Scientist: A loop tyrosine, close to a short helix, stands out at this site on 7,8-dihydroneopterin aldolase from Actinomycetes. The binder is a nanobody, numbered sequentially along its chain rather than by an antibody scheme.

The target is: MRRSPTATHPRPPSARSPPDQAPGAFASTTWRRPVSRSPSGSIGIREVAVSARDEIALTGLRAMGYHGVLAEERVAGQLFVVDVVLRLSLAEAAAGDDLTATVDYGDLAARVVRAVESDPVDLIETVAERVAAIALSSPRVEETTVTVHKPSAPITVPFADVSVTIRRSRA

The starting nanobody is: QVQLQESGGGLVQAGGSLRLSCAVSGITDNIYSVYWYRQAPGKQRELVAIIGEKGRTLYADSAKGRFTISRDNTKNTVYLQMDNLKPEDTAVYYCNARLLADQYWGQGTQVTVSS

The predicted pose of the binder on its target:
Amino acid sequence: MRRSPTATHPRPPSARSPPDQAPGAFASTTWRRPVSRSPSGSIGIREVAVSARDEIALTGLRAMGYHGVLAEERVAGQLFVVDVVLRLSLAEAAAGDDLTATVDYGDLAARVVRAVESDPVDLIETVAERVAAIALSSPRVEETTVTVHKPSAPITVPFADVSVTIRRSRA
Amino acid sequence: QVQLQESGGGLVQAGGSLRLSCAVSGITDNIYSVYWYRQAPGKQRELVAIIGEKGRTLYADSAKGRFTISRDNTKNTVYLQMDNLKPEDTAVYYCNARLLADQYWGQGTQVTVSS
Repeated sequence: MRRSPTATHPRPPSARSPPDQAPGAFASTTWRRPVSRSPSGSIGIREVAVSARDEIALTGLRAMGYHGVLAEERVAGQLFVVDVVLRLSLAEAAAGDDLTATVDYGDLAARVVRAVESDPVDLIETVAERVAAIALSSPRVEETTVTVHKPSAPITVPFADVSVTIRRSRA
Repeated sequence: QVQLQESGGGLVQAGGSLRLSCAVSGITDNIYSVYWYRQAPGKQRELVAIIGEKGRTLYADSAKGRFTISRDNTKNTVYLQMDNLKPEDTAVYYCNARLLADQYWGQGTQVTVSS
């Protein structure tokens, strides 16, 4: 009996994203402009309350991987597609146009692809955990959402895609 | 355009050998896997062998010990060496190349093994 890796059934359709929340007061270290609502002097509590509202998203990272329980998967490989959302504050980087205050998403994308291309495991849940750990290795990232898609999974009924989504936070 | 051309089929006596070729054109690197399938009249198509882009192989039980799949990346060609052929190996043999989410099929080559 073949053990299904992470999806014995077609993945339910993705829930539609709710509309973006209206931006709250940005209690950050940045100075207020005339249209800004938050003074910088009270930023500690507000930053904690609204931290990680901003996002960097890497969508559709493509990698050939060999993850799966079947010998065929380990020999032939298949396409994996990865989406990574990083939740962090972008205010400091934007205020100073400062590369050191954000995440190098080019380097992150390359590291994620390499991680999916190597060290085969049985479950895409395990792949997703690996990717989440890479995302959280960037210390500015408060939370990540990782989706790993396996559109060519060897499922015996017609389907469009199977995926696993996990959310992980810095503790 | 990705195209696959099988060749090397024909008529052979039981115990003989044939080497099938699957020439892959329209791909400029070696990032694809190749599956050999066969289909005898009145039967379902069955997997014979797989070779991955990194050279790992997998064989169906009916092929183990008699068939060898290999690839020549300088010619973008995958081979199926079939030794000790039996009448039950008579079938149309198809190669199937897989690149990312896409699959490509050849038109097939007939192998006939006479007793």

How do they meet?

Colleague: The structures and the direction of every binding change come from computation, with no measurement to confirm them. The binder's Ser33, Tyr35, Ile50, Arg56 and Leu58 cover the target helix at Ala71, Glu72, Val75 and Ala76, with Tyr35 hydrogen-bonded to Glu72. Binder Lys54 rests against that tyrosine, target Tyr66, while binder Leu100 meets target Met64 and Leu79. Each mutant is compared with the template, meaning the best design so far.

Scientist: What happens with K54P, A101S and D102G in the binder?

Colleague: Predicted affinity is higher, and this becomes the template. Proline gives up the lysine's contact with target Tyr66, and CDR3 positions 101 and 102 have no lasting contact before or after. The binder shifts, however: its Glu53 now meets Tyr66, its Tyr32 backbone hydrogen-bonds to that residue, and its Ser33 bonds to the target's Ala76 backbone. The new fit may explain the gain, but no single substitution can be credited.

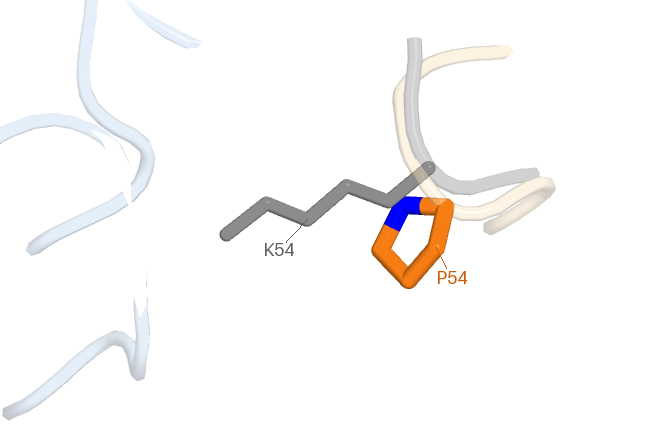
K54P, with the old binder laid onto the new pose; close-ups show old side chains gray, new ones orange and target residues blue, though none is near enough here. Only one of the repeated predictions is pictured each time, with dashes for its possible hydrogen bonds; only those that persist from model to model count as bonds in the text.

Scientist: And Y32I, in CDR1?

Colleague: It is strongly disfavored by the calculation. Tyr32 lies against target Met64 and bonds through its backbone to Tyr66, whereas the mutant has no reliable placement. A shorter, branched side chain may fit that surface less well.

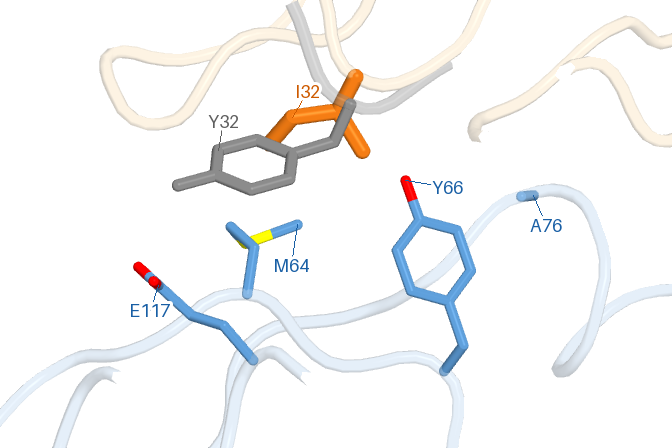
Y32I beside target Met64, Tyr66 and Ala76.

Scientist: What about Y35R with T57K?

Colleague: The pair is predicted to destabilize the complex greatly. In the template, Tyr35 bonds to target Glu72 and covers Ala76, while Thr57 in CDR2 grazes Val75. The mutant finds no convincing pose. Arginine might seem a natural partner for glutamate, but charge beside this largely nonpolar patch could be costly, and either substitution may be responsible.

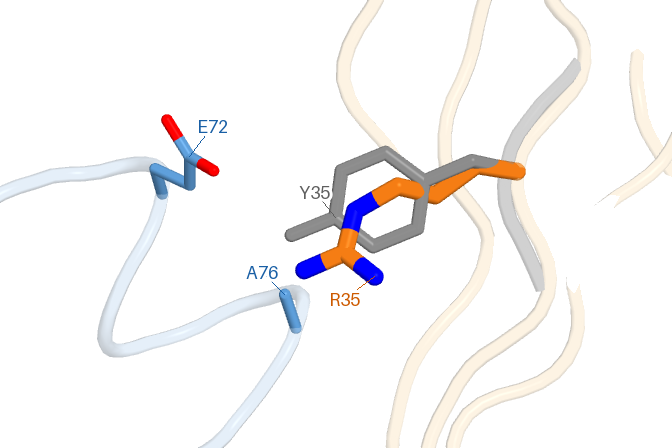
Y35R laid onto the template's pose, with target Glu72 and Ala76.

Scientist: How does Y32Q fare?

Colleague: Predicted affinity is lower. Glutamine keeps the contact with target Met64 and, in a shifted pose, hydrogen-bonds to Tyr66 and the Ala76 backbone. Polar groups must shed water to form such bonds, so these may not make up for the lost ring.

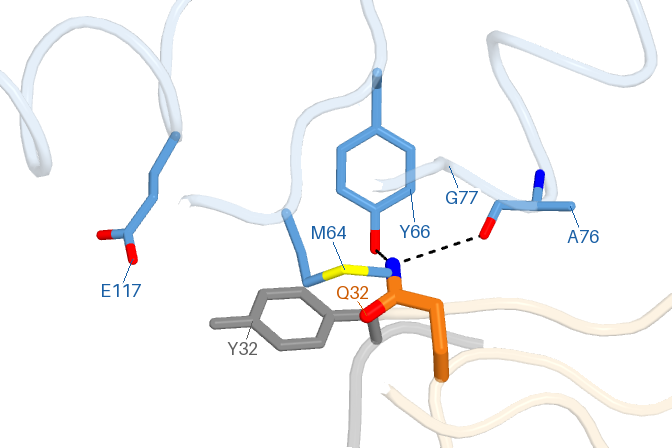
Y32Q among target Met64, Tyr66, Ala76 and Gly77.

Scientist: Suppose CDR2 takes G52A and L58K.

Colleague: That is computed to be highly unfavorable. Gly52 skims target Tyr66 and Val75, and Leu58 lies across Ala71, Glu72 and Val75; the mutant cannot be placed with confidence. Crowding at 52 or a charge replacing nonpolar packing at 58 could each be to blame.

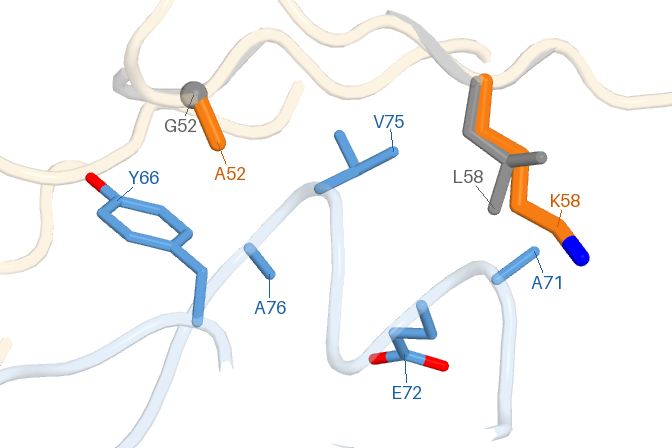
G52A and L58K laid onto the template's pose, near target Tyr66, Ala71, Glu72 and Val75.

Scientist: What does Y32N do?

Colleague: Predicted affinity is much lower. The pose shifts, and asparagine touches target Met64, as tyrosine does, while bonding to Tyr66 and the Ala76 backbone. Glutamine has the same partners, so the contacts do not explain why asparagine loses more.

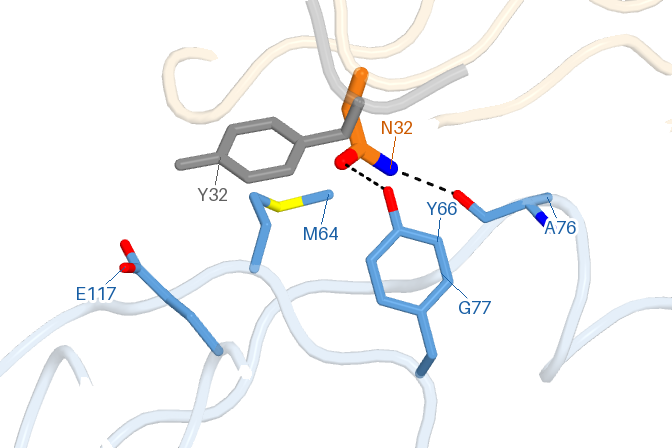
Y32N with target Met64, Tyr66, Ala76 and Gly77.

Scientist: And Y32R, E53P and L100P, spread across the three CDRs?

Colleague: The calculation disfavors them heavily. The template's Tyr32 and Glu53 engage target Tyr66, and its Leu100 lies against Arg62 and Met64, with a backbone hydrogen bond to Arg62. No dependable pose remains. Proline restricts the backbone and lacks an amide hydrogen, which might disturb either loop, although Y32R could also contribute.

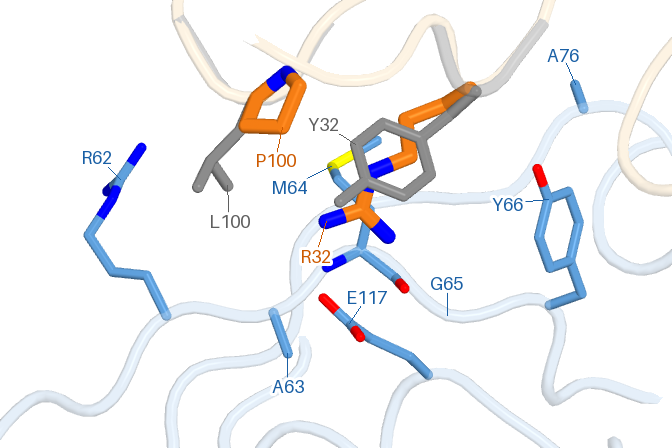
Y32R and L100P laid onto the template's pose, near target Arg62, Met64 and Tyr66.

Scientist: What about I50T by itself?

Colleague: It is predicted to destabilize the complex severely. Ile50 in CDR2 spans target Glu72, Val75 and Ala76, and with threonine the binder's position becomes uncertain. This part of the helix probably needs a larger, fully nonpolar partner.

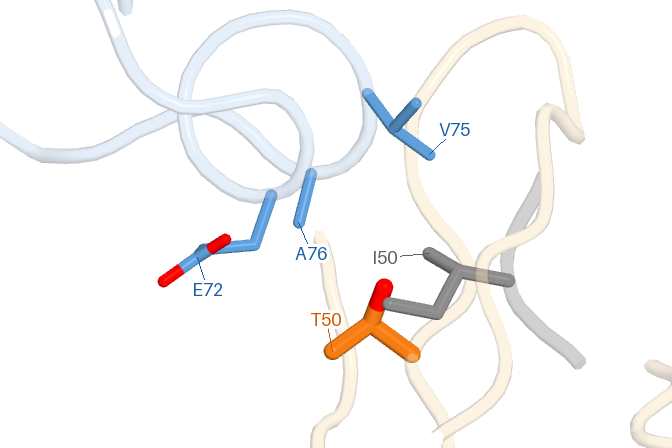
I50T facing target Glu72, Val75 and Ala76.

Scientist: How about I51W and E53Y in the same loop?

Colleague: This mutant is favored by the calculation and becomes the template. Ile51 brushes target Val75, whereas tryptophan makes no persistent contact. Glu53 rests on target Tyr66, whereas tyrosine only skims Tyr66 and Val75. These light contacts leave the gain unexplained.

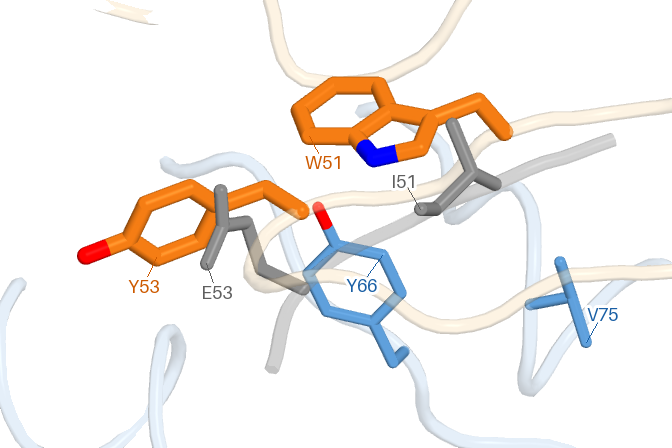
I51W and E53Y with target Tyr66 and Val75.

Scientist: What follows from I50S with L100I?

Colleague: Predicted affinity is far lower. Ile50 covers the target helix and Leu100 the strand at Arg62 and Met64, but the mutant has no trustworthy pose. Serine is small and polar, so it may share threonine's problem at 50. The effect of isoleucine at 100 cannot be separated out.

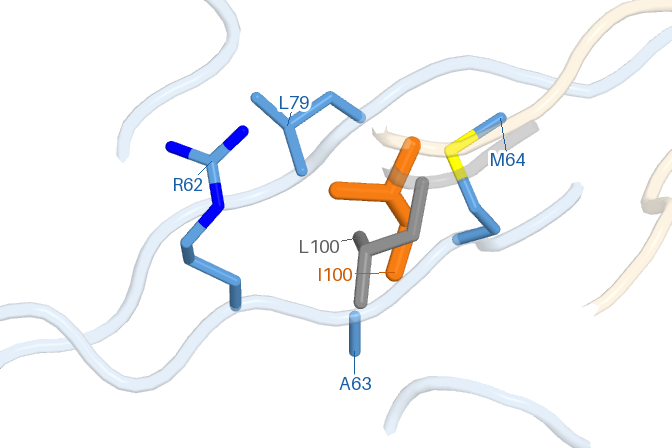
L100I beside target Arg62, Ala63, Met64 and Leu79.

Scientist: And G52Y?

Colleague: It is computed to be very unfavorable. Gly52 makes only glancing contact with target Val75, yet tyrosine leaves the binder without a clear placement. There may be little room for a side chain, or the loop may need glycine's backbone freedom.

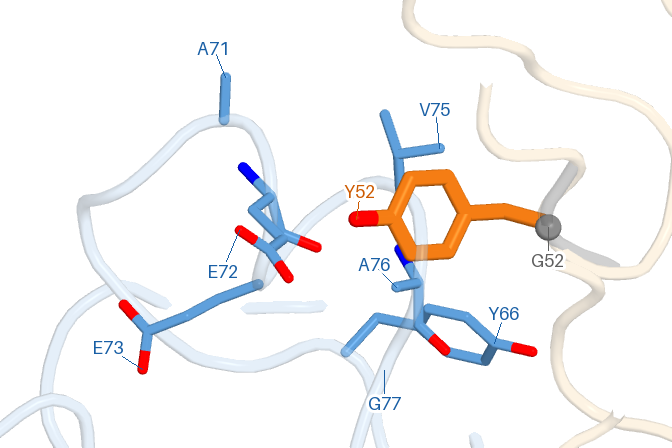
G52Y laid onto the template's pose, near target Tyr66, Glu72, Val75 and Ala76.

Scientist: What does L58V give?

Colleague: A much lower predicted affinity. Leucine reaches target Ala71, Glu72 and Val75, while the valine mutant yields no reliable complex. Both are nonpolar, which suggests that length and shape matter here too.

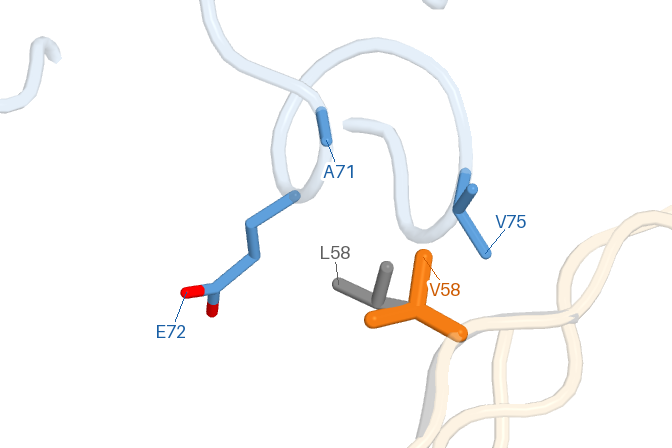
L58V laid onto the template's pose, with target Ala71, Glu72 and Val75.

Scientist: And Y35I, in CDR1?

Colleague: It is predicted to stabilize the complex, and it joins the template. Isoleucine keeps the contact with target Ala76 but gives up the packing and hydrogen bond with Glu72. As the pose shifts, binder Tyr32 loses its backbone bond to Tyr66, while CDR3 gains hydrogen bonds: Arg98 to the target's Gly77 backbone, the Ser101 backbone to target Arg62, and Gln103 to target Ser152. A compact nonpolar residue may let the binder settle where CDR3 engages better.

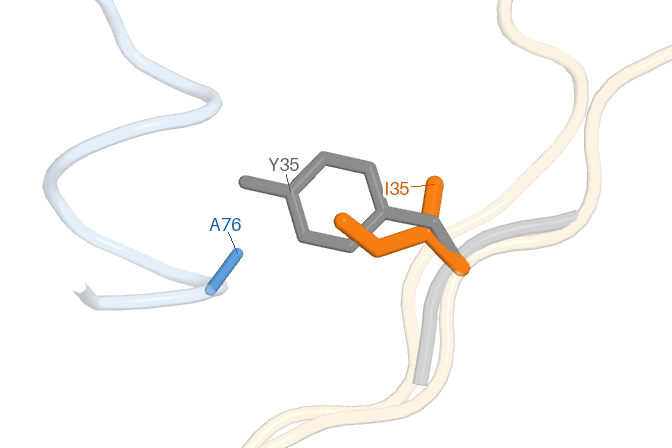
Y35I at target Ala76, with the old binder laid onto the new pose.

Scientist: What about R98Y and L99M in CDR3?

Colleague: Together they are strongly disfavored by the calculation. Tyrosine trades arginine's bond to the target's Gly77 backbone for packing against Met64 and Gln78, while either residue at 99 merely brushes Met64. The binder moves, and its Ser101 loses the bond to Arg62. The added packing apparently does not repay those losses.

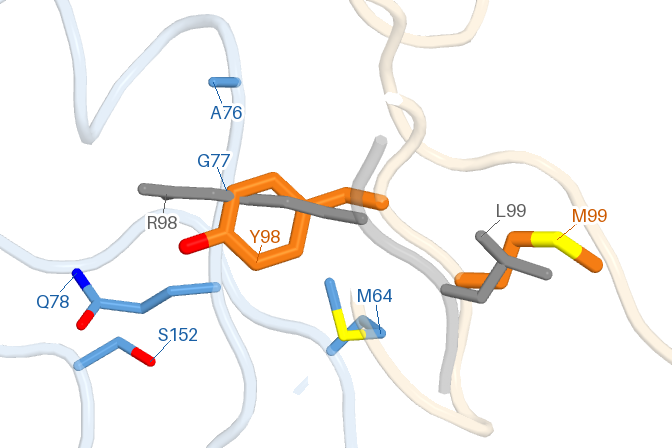
R98Y and L99M near target Met64, Gly77 and Gln78.

Scientist: How does L100W compare?

Colleague: Its predicted affinity is far lower. Tryptophan retains the backbone bond and packing with target Arg62 but loses leucine's contacts with Ala63 and Met64. In the altered pose, binder Arg56 also leaves Tyr66. The broad ring is probably too bulky to lie along this strand.

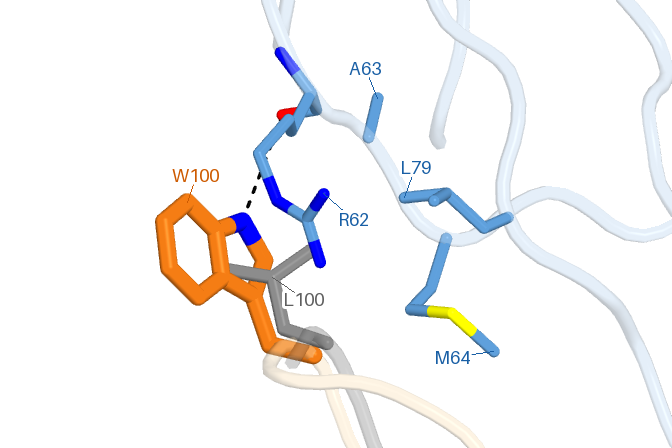
L100W with target Arg62, Ala63, Met64 and Leu79.

Scientist: Suppose Y32F, I35V and I50D are combined.

Colleague: That is predicted to destabilize the complex greatly. The template's Tyr32 covers target Met64, Ile35 covers Ala76, and Ile50 spans the helix; the mutant has no credible pose. Aspartate would put negative charge by target Glu72 and nonpolar Val75, making it a likely suspect, though the other substitutions are not cleared.

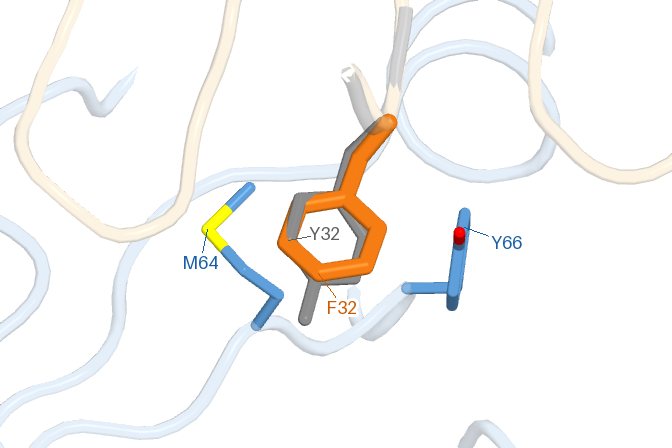
Y32F laid onto the template's pose, beside target Met64 and Tyr66.

Scientist: What about L58V with L99R and Q103E?

Colleague: The combination is computed to be highly unfavorable. Valine keeps target Val75 but loses Ala71, position 99 still grazes Met64, and 103 still bonds to Ser152. The shifted pose even adds contacts to target Glu72: packing from Ile35, a hydrogen bond from Tyr37 and a salt bridge from Arg98. These do not rescue the mutant, consistent with the large penalty for L58V alone.

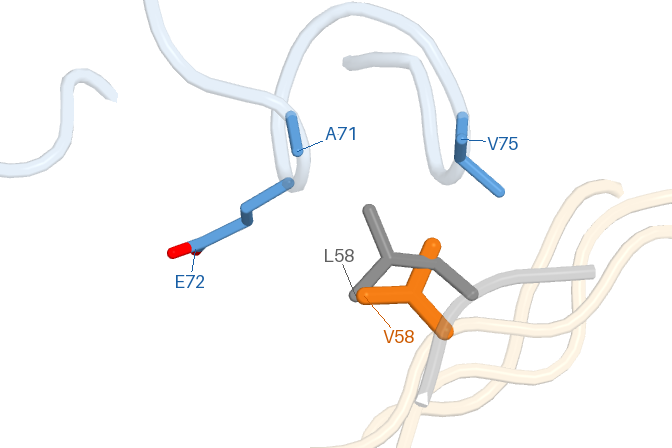
L58V facing target Ala71, Glu72 and Val75.

Scientist: And R56G with L58K?

Colleague: The calculation disfavors them by a wide margin. In CDR2, Arg56 lies against target Tyr66 and bonds to the Arg74 backbone, while Leu58 covers Ala71 and Val75. The mutant's placement is uncertain, plausibly because glycine removes a contacting side chain and lysine brings charge to a nonpolar patch.

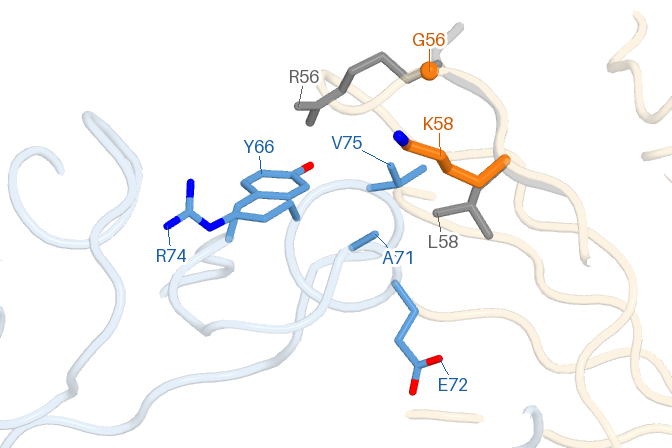
R56G and L58K laid onto the template's pose, near target Tyr66, Ala71, Arg74 and Val75.

Scientist: Which design comes out best overall?

Colleague: The one carrying Y35I, I51W, E53Y, K54P, A101S and D102G. Its predicted affinity is much higher than the starting nanobody's, and its interface is modelled with moderate confidence.

Its sequence is: QVQLQESGGGLVQAGGSLRLSCAVSGITDNIYSVIWYRQAPGKQRELVAIWGYPGRTLYADSAKGRFTISRDNTKNTVYLQMDNLKPEDTAVYYCNARLLSGQYWGQGTQVTVSS

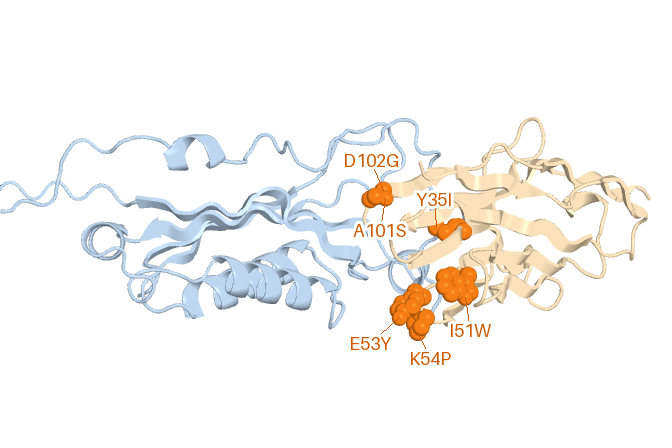
The whole final complex, with the target pale blue, the binder pale orange and side chains that differ from the start as orange spheres.

Scientist: So what does this target want from a binder?

Colleague: The predictions favor well-fitted nonpolar side chains over the target helix: Ile35 on Ala76, Ile50 across Glu72, Val75 and Ala76, and Leu58 on Ala71 and Val75. On the target strand, they favor Tyr32 against Met64 and Leu100 along Arg62 to Met64.

Hydrogen bonds surround that packing. The binder's Ser33, Arg56 and Arg98 reach the target backbone at Ala76, Arg74 and Gly77, respectively, and Arg56 also covers Tyr66. The CDR3 backbone holds target Arg62, and Gln103 reaches Ser152.

The predictions argue against a small polar residue at 50, valine at 58, bulky rings at 52 or 100, and isoleucine or amide side chains at 32. Positive charge at 35 or 58 also looks unfavorable, though that evidence comes only from combined substitutions. Fit appears to count for more than any particular hydrogen bond, since a favored mutant gives up the bond to Glu72 and a disfavored one gains a salt bridge there.